Biochemist: The target is an STAS domain-containing protein from Sphingomonadaceae, and the binder is an antibody Fv.

Target sequence: MPIRLFKRKAVLSGEVDVETAETLHAWLIEAPGRTIDLGGCTHIHPACVQVVLASGAPVLALPADADLHGWLAPLFSPD

Starting antibody, heavy and light chains, each numbered sequentially from its own first residue: VH: QVQLQQSGAELARPGASVKLSCKATGYTSEVSMMQWVKQRPGQGMEWIGAIFPQFGTARYTQKFKGKATLTADKSSSTAFMQLRSLASEDSAVYYCARVVLTEGSIRFEYWGQGTTLTVSS VL: QAVVTQESALTTSPGETVTLTCRSSTGAVAEGYIANWVQEKPDHLFTGLIGGTNNRVPGVPARFSGSLIGDKAALTITGAQTEDEAIYFCALLRNARFVFGGGTKLTVL

A model of the two together, with the target as the first chain:
């Protein structure tokens, strides 16, 4: 499953597509204080990256794949 | 092909506010954000922040929080930057620029022509 | 916040290979940065060249390439042309924020 929604955390895994971005966006605007785990992603559509960026939600984990990590770390790593 | 058309030059007095605009024309399916950049002679280029027009949210460099407010109107494909409490250091050329997100890449593509703001007493 | 440093000026000749560099005061560019390169031609004409450190913007001539060299980002122009005379800015992305270098003025004689 590309996304699993818990009360306060979304876990994304595998190939994350544009439909997943719509689901994630709807979930994020539903309540504040939510967090995101990207550690299981093997691919992530730019629309989903934009949803996460625009939300300001903390990103708890990044993919281990070097190319994905290199792309996402400059966007989501904490200061 | 996208084109960015910025509003015309502004002359303002200290303490005033101005609102600059950046209209995007042309179609693309790419995921993008509008960036704002300040350029002063001898000061280089400063990134002000970004607006996500789809969501209406904005991100700012700390220096520009309280100084700049970024907004967007999706129906007109126009982004706006309001600068408040103008001072001489706000005199600059202000650019909007489109940043595109693609798989594995984040890049500047198109830039507006710039808007010159002059703040004088 | 990082200070991004570029050569202030470089001179080359048509047909030569020239490399511009971009360094962060807070660490190696390979460690948590993405580099962008932007060209400014006369009359404030700005054009994106390279994003994602090594990805050419569509339509940019193949003579422009981006890479990492040691701790720095690099823009290489292989076979410079007179029309490449311009100012080249590096913008480093970290923490979802860009920081620009001071720009390199490239003269092509």
């Amino acid at each position: 499953m590309p996304i699993r929604l818990f009360k306060r955390k979304a876990v994304l895994s595998g190939e994350v597509d544009v439909e997943t971005a719509e689901t994630l966006h709807a979930w994020l605007i539903e309540a504040p204080g939510r967090t995101i785990d990207l550690g299981g992603c093997t691919h992530i559509h730019p629309a989903c990256v934009q949803v996460v960026l625009a939300s300001g939600a903390p990103v708890l984990a990044l993919p281990a794949d070097a190319d994905l990590h290199g792309w996402l770390a400059p966007l989501f790593s904490p200061d | 092909q996208v084109q960015l058309q910025q509003s015309g030059a502004e002359l303002a007095r200290p303490g005033a506010s101005v609102k600059l605009s950046c209209k995007a024309t042309g179609y693309t399916s790419e995921v993008s954000m509008m960036q704002w950049v300040k350029q002063r002679p001898g000061q280089g280029m400063e990134w002000i922040g970004a607006i996500f027009p789809q969501f209406g949210t904005a991100r700012y460099t700390q220096k520009f929080k309280g100084k700049a407010t970024l907004t967007a109107d999706k129906s007109s494909s126009t982004a706006f930057m309001q600068l408040r409490s103008l001072a001489s250091e706000d005199s600059a050329v202000y650019y909007c620029a489109r940043v595109v997100l693609t798989e594995g890449s984040i890049r500047f593509e198109y830039w507006g022509q710039g808007t010159t703001l002059t703040v004088s007493s | 916040q990082a200070v991004v440093t570029q050569e202030s000026a470089l001179t080359t000749s048509p047909g030569e290979t020239v490399t511009l560099t971009c360094r962060s005061s807070t660490g190696a560019v390979a460690e948590g940065y993405i580099a962008n390169w932007v060209q400014e031609k006369p009359d404030h004409l700005f054009t994106g060249l390279i994003g994602g450190t090594n990805n050419r913007v569509p339509g940019v001539p193949a003579r422009f390439s981006g890479s990492l060299i040691g701790d720095k980002a690099a823009l290489t122009i292989t076979g410079a042309q007179t029309e490449d005379e311009a100012i080249y800015f590096c913008a480093l992305l970290r923490n979802a924020r860009f920081v620009f270098g001071g720009g390199t003025k490239l003269t092509v004689l």

The structures and binding changes discussed here are a computational model's predictions, not observations.

Step 1 starts from that antibody as the working design and makes the mutation heavy p.Thr57Ser / light p.Leu93Trp. Heavy Thr57, in CDR-H2, only grazes target Ala54; light Leu93, in CDR-L3, packs against target Leu75. Might this variant be expected to bind the target more poorly?

Structural biologist: Yes, poorer binding is expected, so the working design stays unchanged. Heavy Ser57 gains a side-chain hydrogen bond to the backbone of target Ala54, and light Trp93 still packs against target Leu75. However, light Ala96 loses its backbone hydrogen bond with target Pro74. Trp's bulk may disturb that loop, though the two changes are not separated.

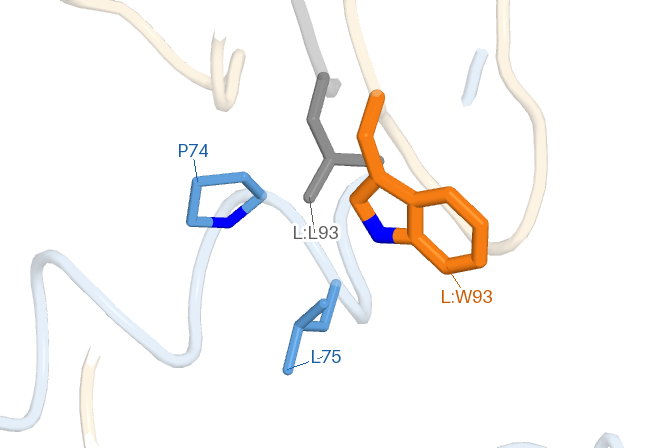
Light p.Leu93Trp near target Pro74 and Leu75, with the old side chain in gray, the new one in orange and the target's residues in blue. The close-ups each come from a single predicted structure, whose polar contacts are dashed; the description keeps to bonds found in a majority of the models.

Biochemist: Step 2 is heavy p.Val31Ser / heavy p.Phe52Tyr / light p.Asn95Asp. Heavy Val31, in CDR-H1, packs on target Pro46, Ala47 and Gln50. Heavy Phe52, in CDR-H2, covers target Gln50, Leu53 and Ala54. Light Asn95, in CDR-L3, shares a backbone hydrogen bond with target Pro74. Would this variant be predicted to bind less well than the working design?

Structural biologist: Yes, weaker binding is predicted, and none of the three is kept. Heavy Ser31 reaches only target Gln50, and heavy Tyr52 only target Ala54. Light Asp95 keeps the backbone bond and adds packing on target Pro78. A likely factor is that small, polar Ser covers the apolar surface less well than Val, but the mutations are not tested singly.

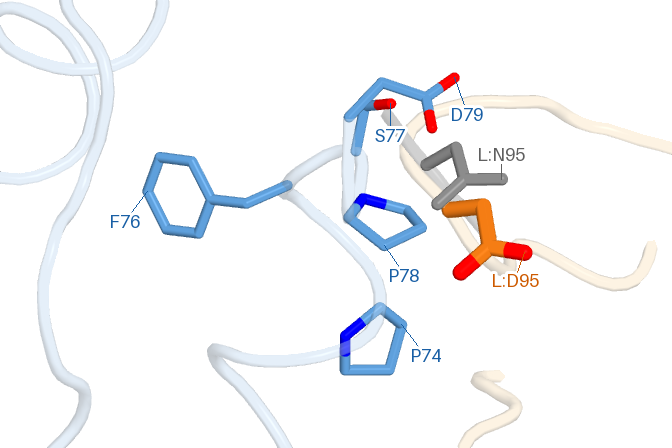
Light p.Asn95Asp near target Pro74, Phe76, Ser77, Pro78 and Asp79.

Biochemist: Step 3 is heavy p.Ser32Gly / heavy p.Gly104Tyr / light p.Gly32Tyr. Heavy Ser32, in CDR-H1, hydrogen-bonds through its backbone to target Gln50. Heavy Gly104, in CDR-H3, brushes target Trp71, and light Gly32, in CDR-L1, brushes target Pro74. I would be grateful to learn whether this variant is expected to keep, gain or lose binding.

Structural biologist: It is likely to gain binding, so all three mutations enter the working design. Heavy Tyr104 now packs on target Asp67, Leu68 and Trp71. Heavy Gly32 keeps the backbone bond, and light Tyr32 still only brushes target Pro74. The new aromatic contact at heavy 104 is a plausible contributor, but the credit cannot be divided.

Biochemist: Step 4 is heavy p.Phe55Leu / heavy p.Thr57Ile, both in CDR-H2. Heavy Phe55 packs on target His25, Gln50, Val51 and Ala54. In the current working design, the heavy Thr57 side chain hydrogen-bonds to the backbone of target Ala54. Might this variant be expected to bind more poorly?

Structural biologist: Yes, the model expects poorer binding, and the working design stands. Heavy Leu55 loses target Ala54 but keeps the other three contacts. Heavy Ile57 packs on target Ala54, yet its hydrocarbon side chain cannot hydrogen-bond. That loss, together with the smaller side chain at 55, may explain the result.

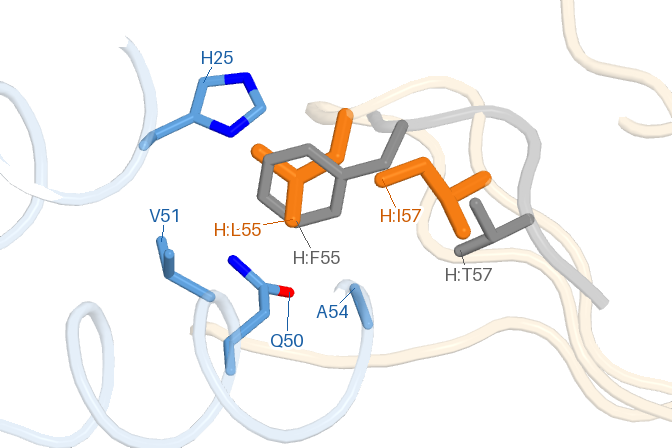
Heavy p.Phe55Leu / p.Thr57Ile near target His25, Gln50, Val51 and Ala54.

Biochemist: Step 5 is heavy p.Gly32Gln / heavy p.Glu103Asp / light p.Tyr33Gly. Heavy Gly32 holds the backbone bond to target Gln50. Heavy Glu103, in CDR-H3, hydrogen-bonds to target His43 and packs on it and on target Pro46. Light Tyr33, in CDR-L1, just touches target Pro74. Is the predicted binding weaker than the working design's?

Structural biologist: Yes, the model predicts a much weaker binder, and the mutations are dropped. Heavy Gln32 loses its backbone bond and merely touches target Gln50. Heavy Asp103 keeps target His43 but not target Pro46, perhaps because its side chain is shorter. Light Gly33 makes the same slight contact as Tyr. The model does not say which mutation costs most.

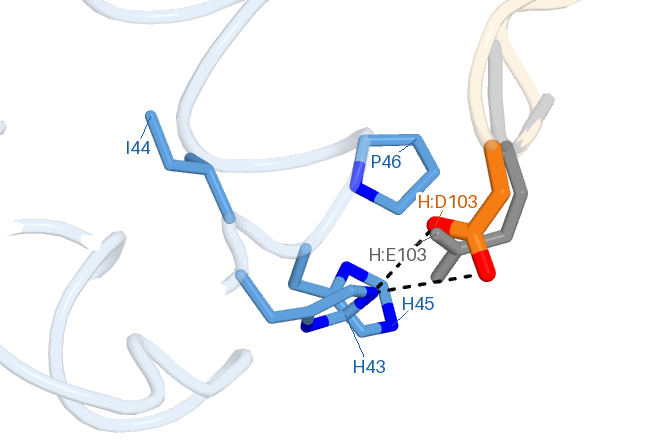
Heavy p.Glu103Asp near target His43, Ile44, His45 and Pro46.

Biochemist: Step 6 is heavy p.Arg59Ile / light p.Asn95Ile. The heavy Arg59 side chain, in CDR-H2, hydrogen-bonds to the backbones of target Leu53 and Ala54. Light Asn95 has its backbone bond with target Pro74, plus a side-chain bond to the backbone of target Ser77. Is this variant expected to keep, gain or lose binding?

Structural biologist: It is likely to lose binding, and by a large margin, so both residues revert. Heavy Ile59 scarcely touches target Leu53. Light Ile95 keeps the backbone bond and packs on target Ser77 and Pro78. Ile's side chain cannot hydrogen-bond, so the polar links lost at both positions probably matter, in unknown proportion.

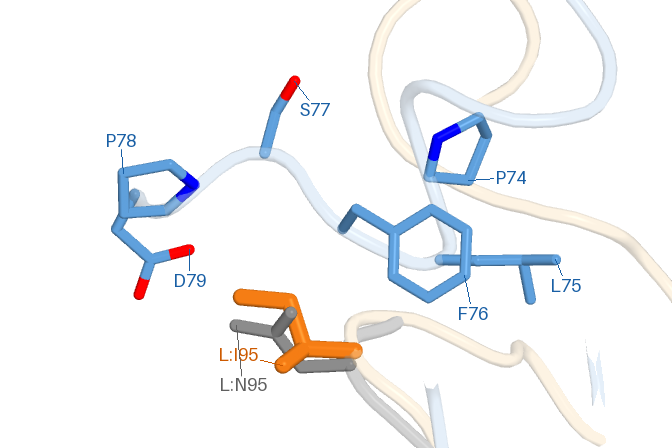
Light p.Asn95Ile near target Pro74, Leu75, Phe76, Ser77, Pro78 and Asp79.

Biochemist: Step 7 is heavy p.Thr102Met / light p.Arg94Ser. Heavy Thr102, in CDR-H3, lightly touches target Pro46 and Trp71, while light Arg94, in CDR-L3, packs on target Ser77. Might this variant be expected to bind more poorly?

Structural biologist: Yes, far poorer binding is expected, and the working design is retained. Heavy Met102 makes the same light contacts as Thr. Light Ser94 only skims target Pro74 and Ser77. Losing Arg's long, charged side chain is a reasonable suspect, but Met's added bulk is not ruled out.

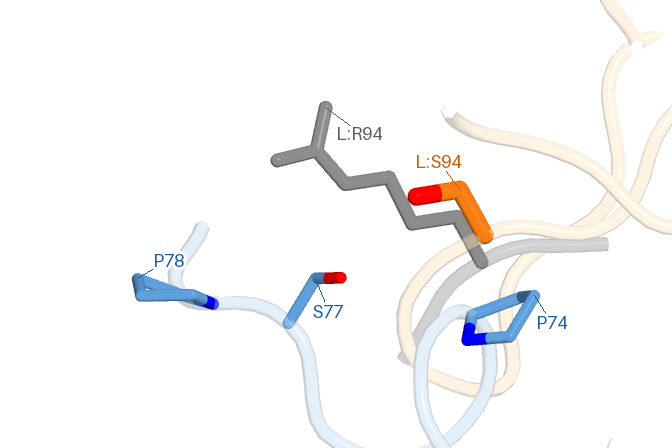
Light p.Arg94Ser near target Pro74, Ser77 and Pro78.

Biochemist: Step 8 is heavy p.Tyr104Lys / heavy p.Ile106Leu, both in CDR-H3. Heavy Tyr104 packs on target Asp67, Leu68 and Trp71, and heavy Ile106 packs on target Trp71. Would this variant be predicted to bind less well than the working design?

Structural biologist: No, comparable binding is predicted; without a gain, the mutations are not adopted. Heavy Lys104 retains only target Trp71, and heavy Leu106 still packs there too. Leu and Ile are similar in size and both apolar, which may be why the swap at 106 is tolerated.

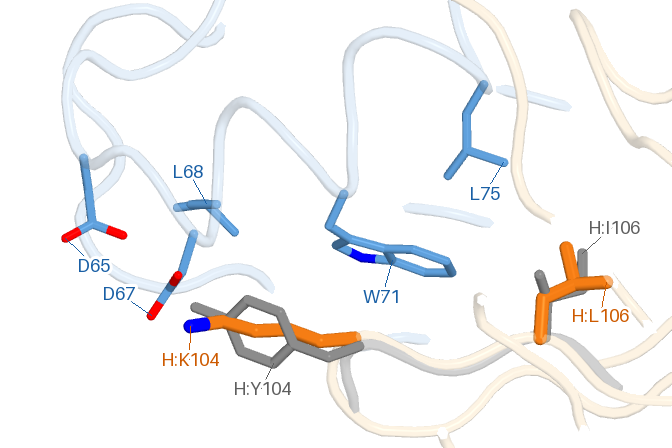
Heavy p.Tyr104Lys / p.Ile106Leu near target Asp65, Asp67, Leu68, Trp71 and Leu75.

Biochemist: Step 9 is heavy p.Val31Tyr / heavy p.Ile106Tyr / light p.Ile34Tyr. Heavy Val31 packs on target Pro46, Ala47 and Gln50, and heavy Ile106 on target Trp71. Light Ile34, in CDR-L1, packs on target Trp71, Pro74 and Leu75. Is this variant expected to keep, gain or lose binding?

Structural biologist: It is likely to lose much of its binding, so the working design does not change. Heavy Tyr31 gives up target Pro46 but gains a backbone bond to target Gln50. Heavy Tyr106 shifts to target Leu75. Light Tyr34 keeps its packing and adds side-chain bonds to the backbones of target Gly70 and Trp71. These contacts do not explain so large a predicted drop; three bulkier side chains may simply fit poorly.

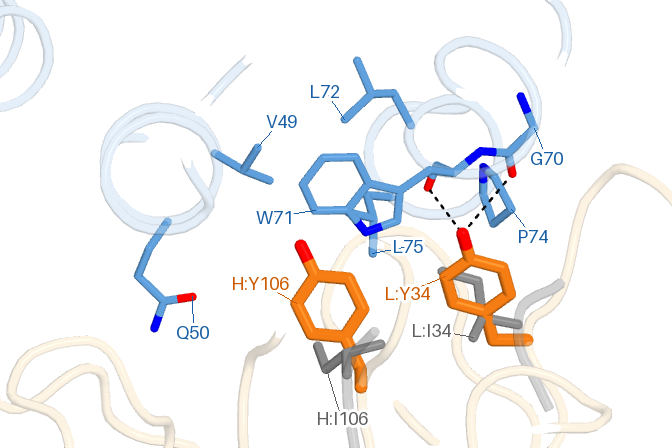
Light p.Ile34Tyr and heavy p.Ile106Tyr near target Val49, Gln50, Gly70, Trp71, Leu72, Pro74 and Leu75.

Biochemist: Step 10 is heavy p.Ser105Ala / light p.Leu93Glu. Heavy Ser105, in CDR-H3, slightly touches target Trp71. Light Leu93 now makes only faint contact with target Pro74 and Leu75. Might this variant be expected to bind more poorly?

Structural biologist: Yes, much poorer binding is expected, and neither mutation is carried forward. Both new residues make the same faint contacts as the old ones. Elsewhere, light Ile34 loses target Leu75 and heavy Glu103 loses target Pro46. A negative charge beside apolar Leu75 is a plausible cause, though Ser105Ala comes with it.

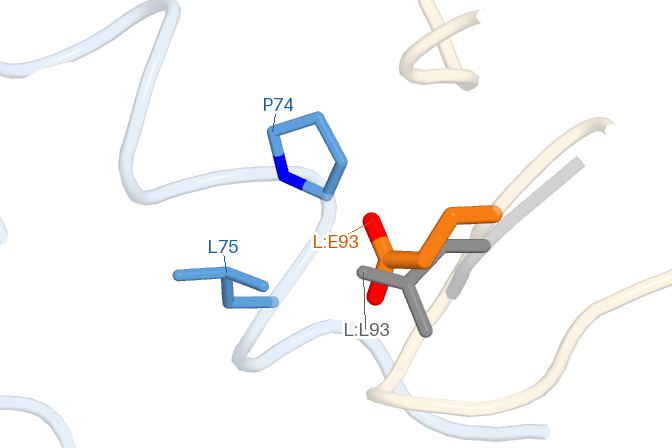
Light p.Leu93Glu near target Pro74 and Leu75.

Biochemist: Step 11 is heavy p.Leu101Ile / heavy p.Tyr104Ile, both in CDR-H3. Heavy Leu101 packs on target Val49 and Gln50, while heavy Tyr104 covers target Asp67, Leu68 and Trp71. Is the predicted binding weaker than the working design's?

Structural biologist: No, binding is predicted to be about the same, so the working design stays. Heavy Ile101 keeps its contacts and adds target Pro46. Heavy Ile104 barely reaches target Trp71, but heavy Glu103 gains a backbone bond to that residue and heavy Ile106 gains target Leu75. Those gains may offset the lost aromatic packing.

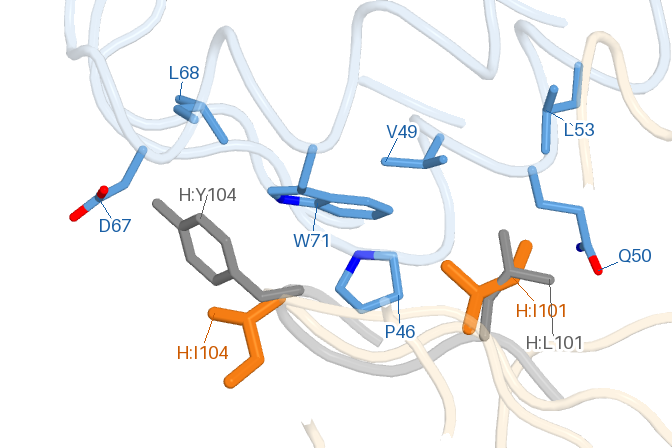
Heavy p.Leu101Ile / p.Tyr104Ile near target Pro46, Val49, Gln50, Leu53, Asp67, Leu68 and Trp71.

Biochemist: Step 12 is light p.Tyr33Met / light p.Ala96Ile. Light Tyr33, in CDR-L1, has slight contact with target Pro74. Light Ala96, in CDR-L3, has slight contact with target Leu53 and Leu75. Is this variant expected to keep, gain or lose binding?

Structural biologist: It is likely to lose binding, and both mutations are set aside. Light Met33 touches target Pro74 as slightly as Tyr does, while light Ile96 packs on target Leu53. Several contacts appear elsewhere, including light Arg97 on target Asp79. The contacts therefore do not account for the predicted loss.

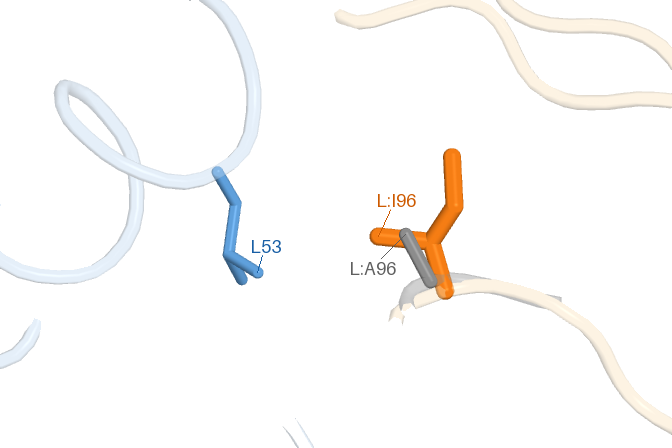
Light p.Ala96Ile near target Leu53.

Biochemist: Step 13 is heavy p.Val31Ile / heavy p.Phe52Gly / heavy p.Thr57Leu. Val31 packs on target Pro46, Ala47 and Gln50; Phe52 on target Gln50, Leu53 and Ala54. The Thr57 side chain bonds to the backbone of target Ala54. Might this variant be expected to bind more poorly?

Structural biologist: Yes, the prediction is poorer binding, and the working design holds. Heavy Ile31 keeps all of Val's contacts. Heavy Gly52 has no lasting contact, and heavy Leu57 loses the hydrogen bond, only grazing target Ala54, Ser55 and Gly56. Gly has no side chain to replace the Phe ring, a likely part of the cost.

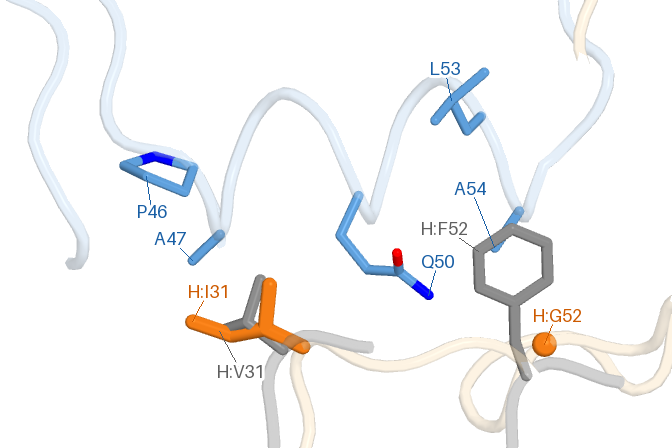
Heavy p.Val31Ile / p.Phe52Gly near target Pro46, Ala47, Gln50, Leu53 and Ala54.

Biochemist: Step 14 is light p.Glu31Gly / light p.Thr53Ala. Neither light Glu31, in CDR-L1, nor light Thr53, in CDR-L2, has a steady contact with the target. Would this variant be predicted to bind less well than the working design?

Structural biologist: No, better binding is predicted, and both mutations join the working design. Light Gly31 grazes target Ala73 and Pro74, and light Ala53 touches nothing. Heavy Leu101 now also packs on target Pro46 and Trp71. These contacts explain little directly; removing Glu's negative charge may help, since acidic target Asp79 lies at this edge of the interface.

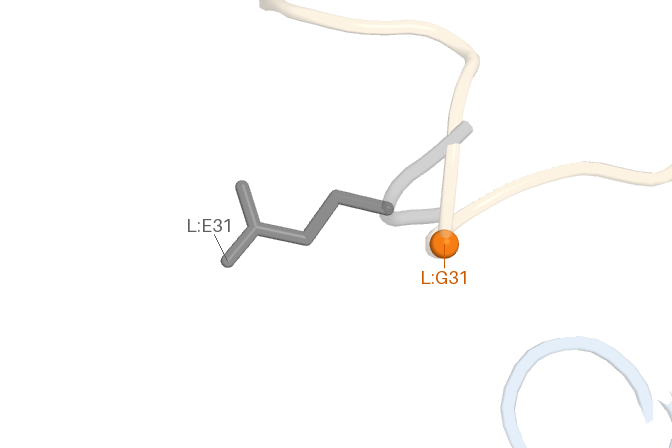
Light p.Glu31Gly, with no target residue close enough to be drawn.

Biochemist: Step 15 is heavy p.Tyr104Thr / heavy p.Ile106Lys. Tyr104 packs on target Asp67, Leu68 and Trp71, and Ile106 on target Trp71. Is this variant expected to keep, gain or lose binding?

Structural biologist: It is likely to lose binding heavily, so the mutations are rejected. The model cannot place the variant reliably, so no new contacts can be read. Since Lys and Ile at 104 appear in variants with similar predicted binding, a charged Lys replacing apolar Ile106 is the stronger suspect, though unproven.

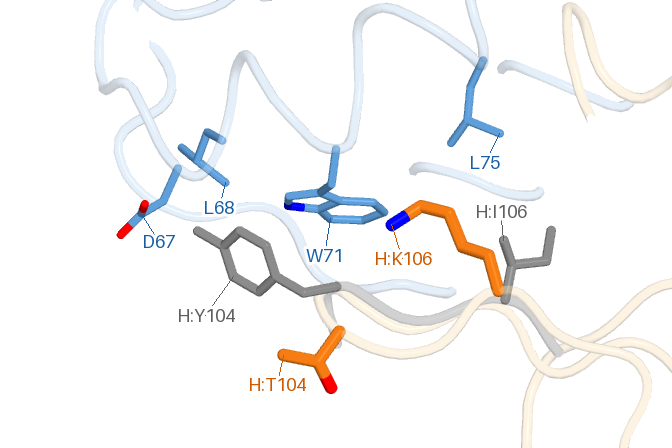
Heavy p.Tyr104Thr / p.Ile106Lys near target Asp67, Leu68, Trp71 and Leu75.

Biochemist: Step 16 is heavy p.Leu101Tyr / heavy p.Ser105Met. Leu101 packs on target Pro46, Val49, Gln50 and Trp71; Ser105 barely meets target Trp71. Might this variant be expected to bind more poorly?

Structural biologist: Yes, far poorer binding is expected, and the working design is kept. Heavy Tyr101 packs only on target Leu53, losing all four earlier contacts. Heavy Met105 adds nothing steady, and light Ile34 loses target Trp71. Tyr is probably too large for a site that accepts Leu or Ile, although Met105 may contribute.

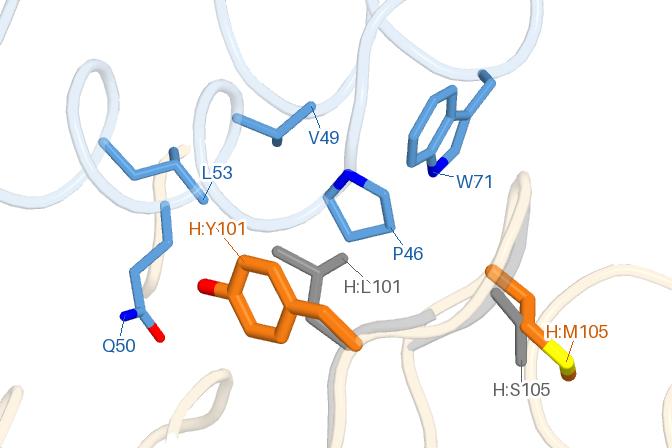
Heavy p.Leu101Tyr / p.Ser105Met near target Pro46, Val49, Gln50, Leu53 and Trp71.

Biochemist: Step 17 is light p.Gly31Leu / light p.Tyr32Phe, both in CDR-L1. Gly31 grazes target Ala73 and Pro74, and Tyr32 grazes target Pro74 and Asp79. Is the predicted binding weaker than the working design's?

Structural biologist: No, comparable binding is predicted, and the working design is left as it is. Light Leu31 has no steady contact, and light Phe32 grazes only target Pro74. Light Arg94 also loses a salt bridge with target Asp79. Both mutated positions touch the target so lightly that such changes may matter little.

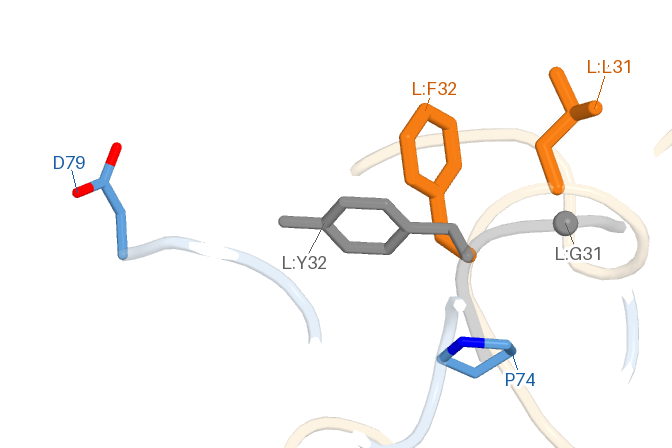
Light p.Tyr32Phe / p.Gly31Leu near target Pro74 and Asp79.

Biochemist: Step 18 is heavy p.Phe52Glu / light p.Gly31Ile / light p.Ile34Tyr. Heavy Phe52 packs on target Gln50, Leu53 and Ala54. Light Gly31 grazes target Ala73 and Pro74, and light Ile34 packs on target Trp71, Pro74 and Leu75. Is this variant expected to keep, gain or lose binding?

Structural biologist: It is likely to lose binding by a wide margin, and none of the mutations is taken up. Its placement on the target is too uncertain to read contacts. Exchanging apolar Phe52 for charged Glu is a likely problem, but light Tyr34 is also present, as it is in the step 9 variant, which is likewise predicted to be far poorer.

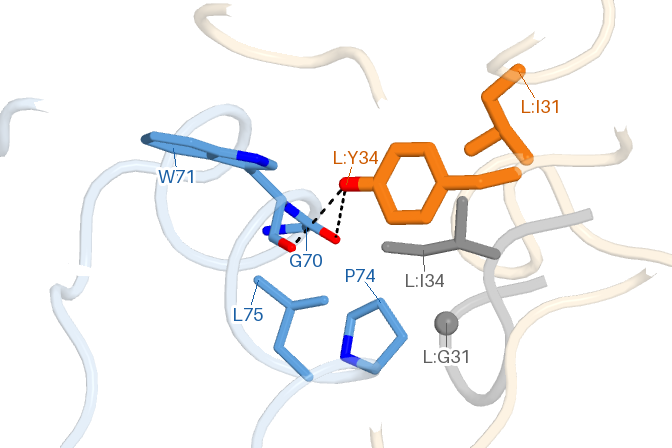
Light p.Ile34Tyr / p.Gly31Ile near target Gly70, Trp71, Pro74 and Leu75.

Biochemist: Which design is best overall, and what does it carry?

Structural biologist: The design from step 14. It has heavy p.Ser32Gly / p.Gly104Tyr and light p.Glu31Gly / p.Gly32Tyr / p.Thr53Ala, and its predicted binding is far better than the starting antibody's. Whether it really binds is unknown.

Final antibody, heavy and light chains: VH: QVQLQQSGAELARPGASVKLSCKATGYTSEVGMMQWVKQRPGQGMEWIGAIFPQFGTARYTQKFKGKATLTADKSSSTAFMQLRSLASEDSAVYYCARVVLTEYSIRFEYWGQGTTLTVSS VL: QAVVTQESALTTSPGETVTLTCRSSTGAVAGYYIANWVQEKPDHLFTGLIGGANNRVPGVPARFSGSLIGDKAALTITGAQTEDEAIYFCALLRNARFVFGGGTKLTVL

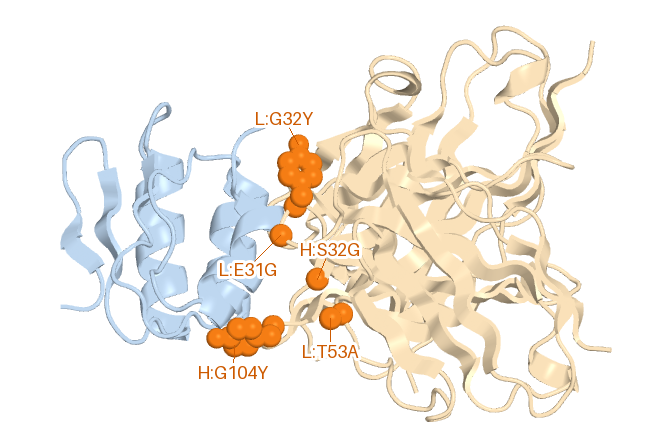
The whole final complex, with the target in pale blue, the binder in pale orange and the side chains that differ from the start as orange spheres.

Biochemist: What, then, does this target want from a binder?

Structural biologist: The predictions favor an apolar heavy-chain surface against the stretch from target Pro46 to Ala54. That means Val at 31, Phe at 52 and 55, and Leu or Ile at 101. Every replacement tried at 31, 52 or 55 sits in a variant predicted to be poorer, though always alongside other mutations.

Around target Trp71 and Leu75, they favor Ile or Leu at heavy 106, and Ile at light 34. Tyr at heavy 104 packs well, but Lys and Ile appear in variants of similar predicted strength, so that position looks forgiving.

Polar side chains appear to matter where they meet a partner: heavy Glu103 at target His43, heavy Thr57 and Arg59 at the backbone around target Leu53 and Ala54, and light Arg94 and Asn95 near target Ser77. Heavy Gly32 contributes through its backbone.

The predictions advise against charge facing apolar target residues, as with Glu at heavy 52 or light 93 and Lys at heavy 106, and against oversized side chains such as Tyr at heavy 101. Light 31 seems better without Glu. Because every step combines mutations, these are leads to test one at a time.